# Designing an antibody against a DUF1971 domain-containing protein

How does an antibody grip a surface where acidic and basic side chains lie close together, mixed with small nonpolar patches? A charge that suits one neighbour may repel the next, and any polar group that becomes buried must give up some of its water. This is the problem posed by a site on the strands and loops of a DUF1971 domain-containing protein from Alphaproteobacteria. All structures and binding outcomes here are predictions, untested by experiment.

Target sequence: MAATLPEPVKKYAESPIFTEQTVPKKLTREHDTKPGVWGRLIVLKGELDFVIPGLPAITDRIDIHAPAIIEPTVLHYLVLDGPVTFKIEFLK

Starting antibody Fv: VH: EVKLQESGGGLVQPGGSLKLSCATSGFDFSEYNMYWVRQTPEKRLEWVAYINWNGEDTYYPDTVKGRFTISRDNAKNTLYLQMSRLKSEDTAMYYCARFRRTRGDNYWGQGTTVTVSS VL: DIVLTQSPSSLSASLGDTITITCHASQNVYDIVSWYQQKPGNIPKLLIYKASDLKTGVPSRFSGSGSGTGFTLTISSLQPEDIATYYCQQTFEIPITFGGGTKLEIK

A model of the two together, with the target as the first chain:
């Protein structure tokens, strides 16, 4: 079940461009954004999995065709199993 | 169809060397991280080497570090394991493998047997 | 390194039984655990990935559960073809590791 951005949010920041070799460990372990802060994970090359933990966990494959939308306060983590280049935009 | 085919196993004396090969087909080898895993005569499964898709990152458990070297030739779609200073404990069936964490497309070759015996 | 401790190491059960095999990880591996079946003379066959997702073609009497550090493989309605050794595997981080195996026999 993919989240969508609410119409009024606007980008205010973005991460560096990461690869599977440079991604911070924090992103591959459970973490979230602050209340009111949305994320938009944009894959520039390759693919990764976006995981929302649970029983069952929700796993979405993210590639260049569509971003992952990160809802405020929702725990998630990334799985990188091959070449990938991506960034995260932050919106509020 | 994903195919992994190991070769190069055999009987070798302690202290000897052997180079294993794994020919791959049916997928874009250059995009996949690859593994060597061995199964001992006691049926324990032990990881012995990892190499990432472009060959820049390799990792080994302490039991083989310094003695085994994983490598790949992406132009030939082939994975290698150079084994040196072999010990009787290295006797096992050696598999090359492609593992993905969340997608259910893990593949193993048929294996090649290495026997280290005087 | 993440150690997987698998229990029991061997198990004898009757046809039609339901059995469980457990796998304990020394650190949080989330749900990135797979289960394999290996019949004598064969290579390992993937049964379950992502702790609970059934591989296509695997009978539904196999199921997996767990997250974090505790995982269970359940086989219901035990059949003669289920004689095998079963292994858990974590691929959450390198080095990947395997459980010690559970040899299942049917009496």
């Amino acid at each position: 079940m993919a989240a969508t951005l609410p119409e009024p949010v606007k980008k205010y920041a973005e991460s560096p461009i990461f690869t599977e070799q440079t991604v911070p460990k924090k992103l591959t372990r459970e973490h979230d954004t602050k209340p009111g802060v949305w994320g938009r994970l944009i894959v520039l090359k390759g693919e990764l999995d976006f995981v929302i933990p649970g029983l069952p966990a929700i796993t979405d494959r993210i590639d260049i065709h569509a971003p992952a939308i990160i809802e405020p306060t929702v725990l998630h983590y990334l799985v990188l199993d091959g070449p990938v280049t991506f960034k995260i935009e932050f919106l509020k | 169809e994903v195919k992994l085919q190991e070769s190069g196993g055999g009987l070798v004396q302690p202290g000897g060397s052997l180079k294993l090969s794994c020919a791959t087909s049916g997928f874009d080898f250059s995009e996949y991280n690859m593994y060597w895993v061995r199964q001992t005569p006691e049926k324990r499964l032990e990881w012995v080497a990892y190499i990432n898709w472009n060959g820049e990152d390799t990792y080994y458990p302490d039991t083989v570090k310094g003695r085994f070297t994983i490598s790949r030739d992406n132009a030939k779609n082939t994975l290698y394991l150079q084994m040196s200073r072999l010990k009787s404990e290295d006797t096992a069936m050696y598999y090359c493998a492609r593992f993905r964490r969340t997608r259910g497309d893990n593949y193993w070759g048929q294996g090649t047997t290495v026997t280290v015996s005087s | 390194d993440i150690v997987l401790t698998q229990s029991p190491s061997s198990l004898s059960a009757s046809l039609g039984d339901t059995i469980t095999i457990t796998c304990h990880a020394s650190q949080n591996v989330y749900d990135i655990v797979s289960w394999y079946q290996q019949k004598p003379g064969n290579i390992p066959k993937l049964l379950i990935y992502k702790a609970s997702d059934l591989k296509t073609g695997v009978p539904s009497r196999f199921s997996g559960s767990g997250s974090g550090t505790g995982f269970t493989l359940t086989i219901s309605s035990l059949q003669p073809e289920d004689i095998a050794t079963y292994y858990c595997q974590q691929t959450f981080e390198i080095p990947i590791t395997f459980g010690g195996g559970t040899k299942l026999e049917i009496k």

Numbering runs sequentially along each chain, and antibody residues are marked heavy or light. In the starting model, arginines of CDR-H3 meet target E47, D49 and D81, while CDR-H2 lies against target E20 and Q21. The light chain reaches target R29, E30, T59 and Y77. Each variant is made from, and compared with, the best design so far, called the incumbent.

## CDR-L3, CDR-H3 and CDR-L2

What follows from E to T at position 93 of the light chain?

The replacement is predicted to be severely damaging and is dropped. Light E93, in CDR-L3, forms a salt bridge with target R29. Threonine is shorter and uncharged, so loss of that pairing is a plausible cause, although the variant cannot be placed reliably on the target.

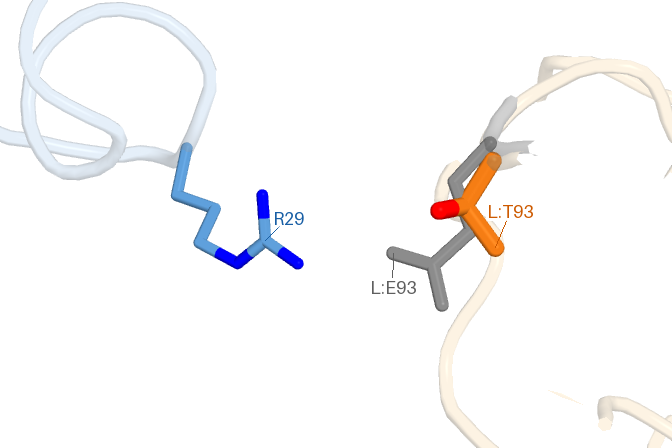
Light E to T at position 93 is laid onto the earlier pose beside target R29, with the old side chain gray, the new one orange and the target blue. Each close-up shows one of several predicted models, with close polar atoms joined by dashes; the text goes by what most predictions agree on, which may be fewer bonds.

What about R to K at heavy position 101, together with D to S at light position 53?

This variant outperforms the start in silico and becomes the incumbent. Heavy R101, in CDR-H3, rests against target V79 and D81, holding the latter through a backbone hydrogen bond and a salt bridge. Lysine keeps all of this except the salt bridge. Light position 53, in CDR-L2, has no lasting contact before or after. The contacts do not explain the gain, and neither replacement can be credited alone.

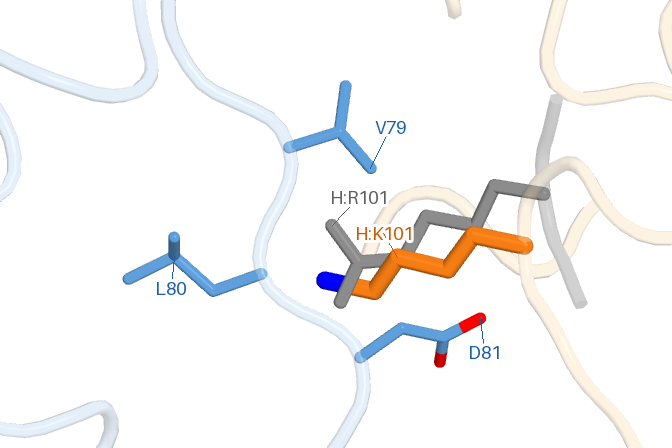
Heavy R to K at position 101 is shown with target V79, L80 and D81.

How does E to D at light position 93 fare?

It is predicted to be tolerated, with no gain to displace the incumbent. Aspartate preserves the salt bridge to target R29, though elsewhere heavy E31 loses contact with target P83. Set beside the threonine result, this suggests that negative charge matters more here than side-chain length.

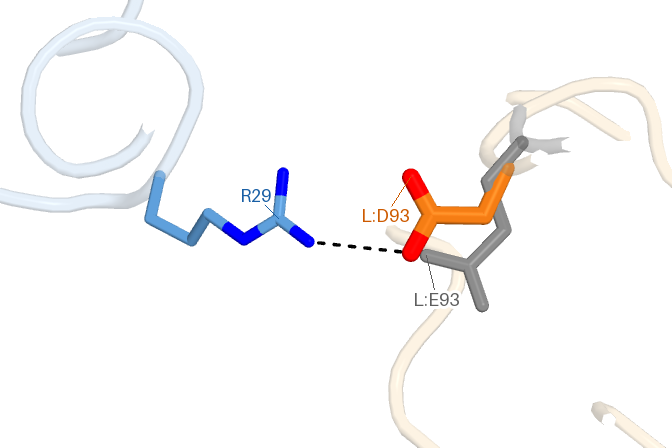
Light E to D at position 93 appears beside target R29.

What happens with K to I at heavy position 101 and K to R at light position 50?

The pair is expected to reduce affinity sharply and is discarded. In the incumbent, heavy K101 lies against target V79 and D81, and light K50 hydrogen-bonds to target T59. Branched isoleucine or bulkier arginine might disturb that fit, but no dependable model of the complex emerges to show which.

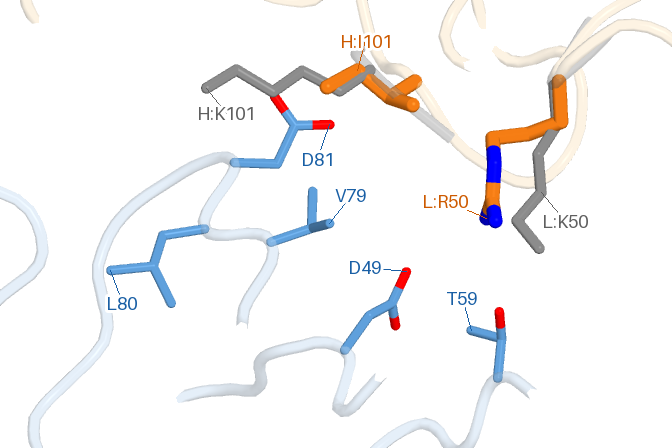
Heavy K to I at position 101 and light K to R at position 50 are laid onto the earlier pose near target D49, T59, V79, L80 and D81.

What does F to L at light position 92 do?

The modelled interaction is essentially unchanged, so phenylalanine stays. Leucine leans on target R29 as the ring does, and light Y30 gains contact with that arginine too. A nonpolar side chain seems sufficient at this CDR-L3 position, aromatic or not.

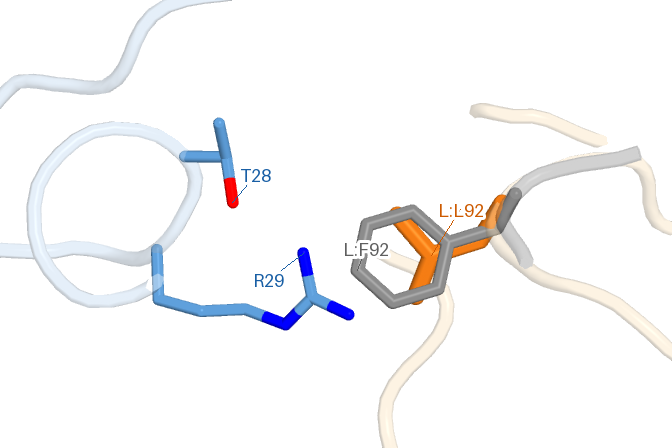
Light F to L at position 92 is shown with target T28 and R29.

## CDR-H2 and the light-chain loops

What comes of N to V at heavy position 54?

Predicted binding holds about level, and the incumbent remains. Heavy N54 hydrogen-bonds to target Q21, whereas valine only grazes it. Heavy E56 also loses its bond to that glutamine, while heavy N52 gains one. In CDR-H3, some packing on target V79 and R61 disappears, and heavy R100 gains a bond to the backbone of target D81. These shifts may roughly cancel.

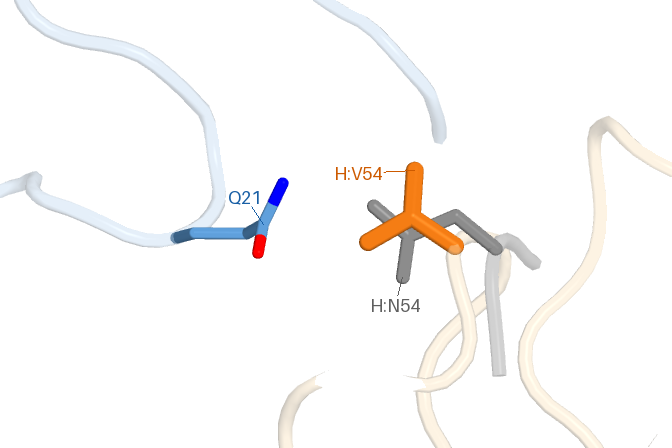
Heavy N to V at position 54 appears beside target Q21.

How does the light chain respond to F to Y at position 92 with E to N at position 93?

The variant underperforms in silico by a wide margin and is set aside. Tyrosine makes a hydrogen bond to the backbone of target T28 in place of the packing on target R29, and asparagine finds no stable partner. The lost salt bridge is a likely cause, given the other variants at light position 93, but tyrosine may share the blame.

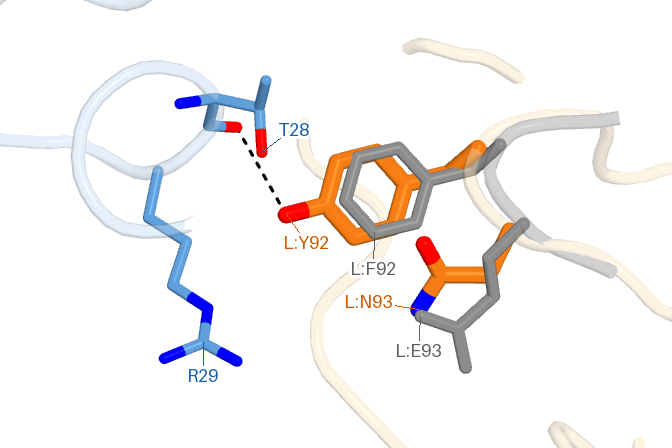
Light F to Y at position 92 and E to N at position 93 are shown with target T28 and R29.

What about N to Y at heavy position 52 with I to V at light position 32?

Together they are predicted to diminish binding greatly, and neither is kept. Heavy N52 only brushes target Q21, as light I32 does target V79, and the variant yields no trustworthy bound structure. A large ring might crowd CDR-H2, or the smaller valine might give CDR-L1 less support, but such slight contacts cannot settle the matter.

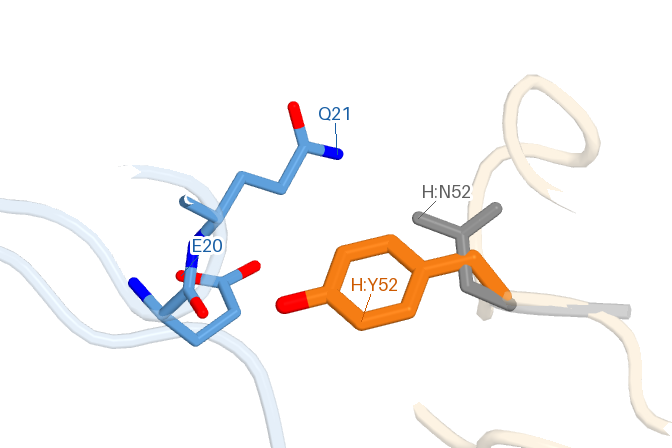
Heavy N to Y at position 52 is shown near target E20 and Q21.

What results from E to D at heavy position 56 and Y to F at light position 30?

The modelled interaction gets much weaker, so the incumbent stands. Heavy E56 hydrogen-bonds to target Q21, which the shorter aspartate hardly reaches. Light F30 keeps the ring against target E30 and Y77 and adds contact with target R29, but the hydrogen bond to the backbone of target E30 is gone. Each seemingly conservative replacement removes a polar contact, and either or both could be responsible.

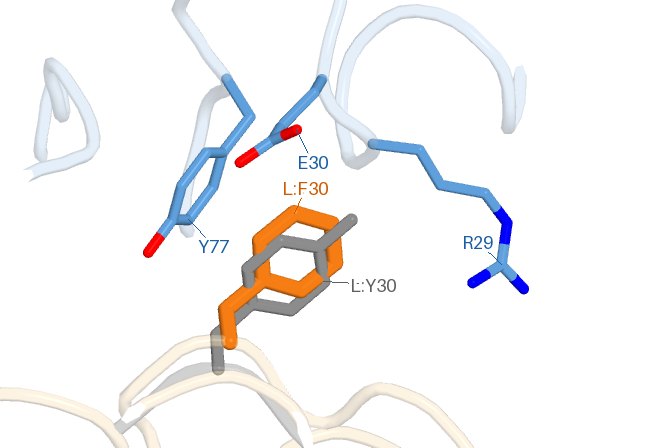
Light Y to F at position 30 appears with target R29, E30 and Y77.

## Around target D49, Y77 and Q21

What does T to V at heavy position 102 do?

It is expected to enhance affinity, and the variant becomes the incumbent. Threonine hydrogen-bonds to target D49 and touches target V79. Valine, similar in shape but with a methyl in place of the hydroxyl, packs against both. Elsewhere, heavy W53 gains contact with target G82, and heavy D57 bonds to target Q21. Perhaps the old hydrogen bond does not repay the cost of stripping water from the hydroxyl.

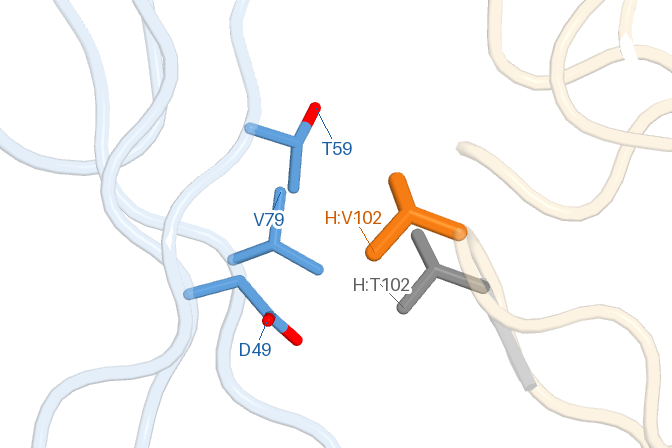
Heavy T to V at position 102 is shown with target D49, T59 and V79.

How does D to A at light position 31 fare?

This replacement is predicted to be advantageous and is carried forward. Light D31, in CDR-L1, hydrogen-bonds to target Y77, while alanine merely skims target A57 and Y77. No substantial new contact accounts for the gain. One possibility is that a carboxylate is costly to hold beside this partly nonpolar patch.

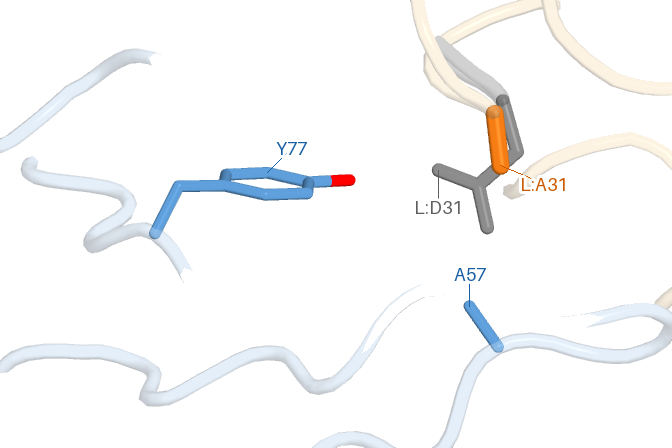
Light D to A at position 31 appears beside target A57 and Y77.

What happens with N to I at heavy position 52?

The variant performs much like the incumbent in silico and is not adopted. Isoleucine settles against target Q21, which asparagine scarcely meets, and heavy N54 gains a hydrogen bond to the same residue. The position evidently need not be polar, yet the added contact brings no clear benefit.

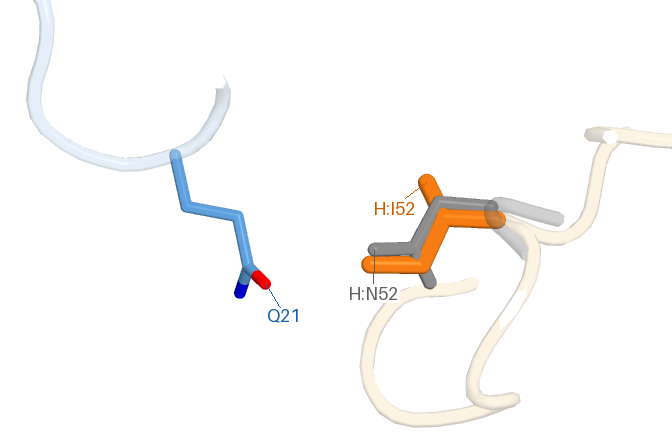
Heavy N to I at position 52 is shown with target Q21.

## CDR-H3 and CDR-L1

What follows from K to H at position 101 and V to I at position 102, both in the heavy chain?

The combination is predicted to be highly damaging and is rejected. The incumbent's residues here fit against target D49, V79 and D81, but the variant's placement is too uncertain to read contacts from. A rigid ring beside an enlarged branched side chain may not fit this stretch, though their effects cannot be separated.

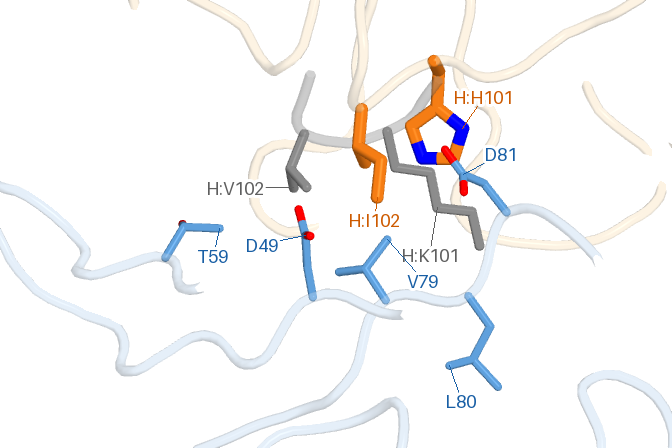
Heavy K to H at position 101 and V to I at position 102 are shown near target D49, T59, V79, L80 and D81.

What about A to P at light position 31?

Proline is predicted to be tolerated without improving matters, so alanine stays. Both make only glancing contact with target A57 and Y77. This fits the idea that the earlier gain here comes from removing aspartate, with either small, uncharged residue serving.

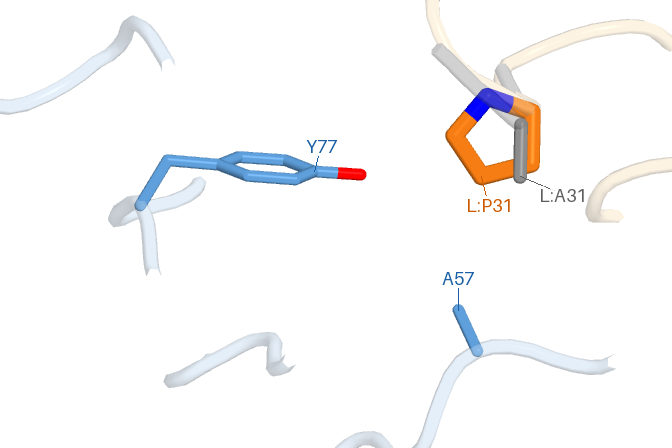
Light A to P at position 31 appears with target A57 and Y77.

How does the heavy chain respond to K to R at position 101 with R to S at position 103?

A large fall in affinity is expected, and the incumbent is retained. Heavy R103 forms salt bridges with target E47 and D49, despite the like charge of target R61 nearby. Serine loses them and only brushes that arginine. Heavy R101 regains its salt bridge to target D81 and bonds to the backbone of target L80, while heavy R100 exchanges its own bridge to target D81 for a backbone bond and sits near target R61. The lost charge pairs probably matter, but neither replacement is isolated.

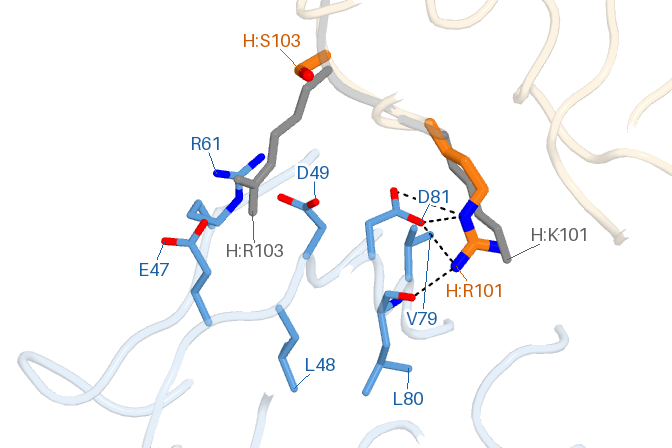
Heavy K to R at position 101 and R to S at position 103 are shown with target E47, D49, R61, L80 and D81.

What comes of V to R at heavy position 102 with A to L at light position 31?

The variant underperforms in silico and is not kept. Arginine spreads well beyond valine's footprint, forming salt bridges with target E47 and D49 and a backbone hydrogen bond to target D81. However, it also approaches the positive target R61, and other heavy residues lose packing on target R61, G82 and P83. Leucine, like alanine, hardly meets the target. Repulsion and displaced neighbours may outweigh the new bonds, although leucine cannot be cleared.

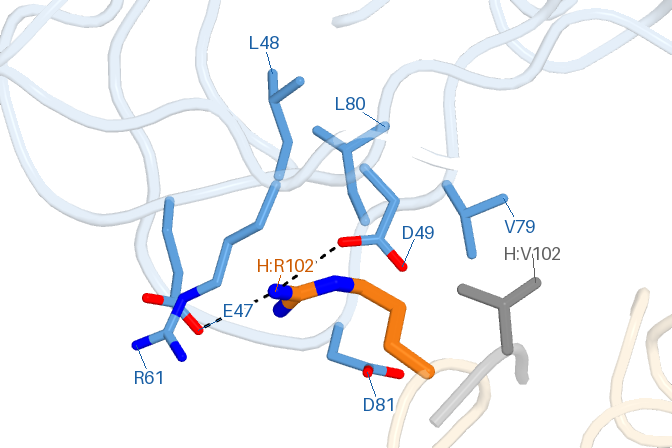
Heavy V to R at position 102 appears among target E47, L48, D49, R61, V79, L80 and D81.

What results from K to R at heavy position 101 with I to L at light position 32?

The modelled interaction gets far weaker, and neither replacement is adopted. Arginine again adds a salt bridge to target D81 and a bond to the backbone of target L80, and heavy R100 again loses its bridge to target D81. The neighbouring arginines may compete for that acid. Light position 32 only skirts target Y77 and V79 with either residue, but leucine could still alter the shape of its loop.

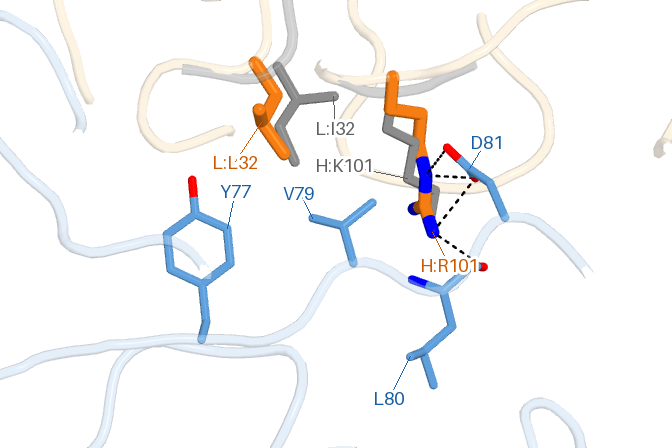
Heavy K to R at position 101 and light I to L at position 32 are shown with target Y77, V79, L80 and D81.

## The whole interface

The best design carries R to K at position 101 and T to V at position 102 in the heavy chain, with D to A at position 31 and D to S at position 53 in the light chain. It far outperforms the start in silico, and its interface is modelled with confidence.

Final sequence: VH: EVKLQESGGGLVQPGGSLKLSCATSGFDFSEYNMYWVRQTPEKRLEWVAYINWNGEDTYYPDTVKGRFTISRDNAKNTLYLQMSRLKSEDTAMYYCARFRKVRGDNYWGQGTTVTVSS VL: DIVLTQSPSSLSASLGDTITITCHASQNVYAIVSWYQQKPGNIPKLLIYKASSLKTGVPSRFSGSGSGTGFTLTISSLQPEDIATYYCQQTFEIPITFGGGTKLEIK

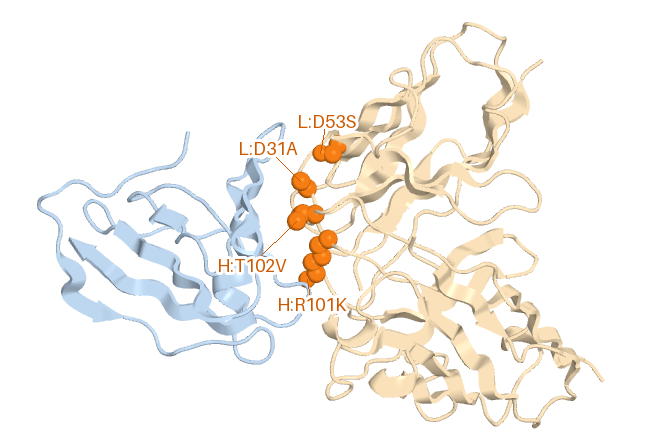
The final complex shows the target in pale blue and the antibody in pale orange, with side chains that differ from the start as orange spheres.

What, then, does this target want from a binder?

The predictions favor a positively charged CDR-H3, with heavy R100 paired to target D81 and heavy R103 to target E47 and D49. Between them, compact, nonpolar valine is preferred at heavy position 102. Lysine is the best-supported choice at heavy position 101, though it is never varied alone. In CDR-H2, heavy W53 covers target E20, G82 and P83, and heavy E56 and D57 bond to target Q21, while heavy positions 52 and 54 each accept a branched nonpolar residue.

On the light chain, the models favor an acid at position 93 and phenylalanine or leucine at position 92, both facing target R29, and a small, uncharged residue at position 31. Light Y30 and K50 supply hydrogen bonds that appear worth keeping.

The clearest thing to avoid is losing the charge at light position 93. Paired replacements also caution against removing heavy R103, enlarging heavy V102 or altering light I32. Extra salt bridges and hydrogen bonds are no guarantee of stronger predicted binding, and at heavy position 102 and light position 31 the predictions favor giving up a hydrogen bond for a modest nonpolar side chain.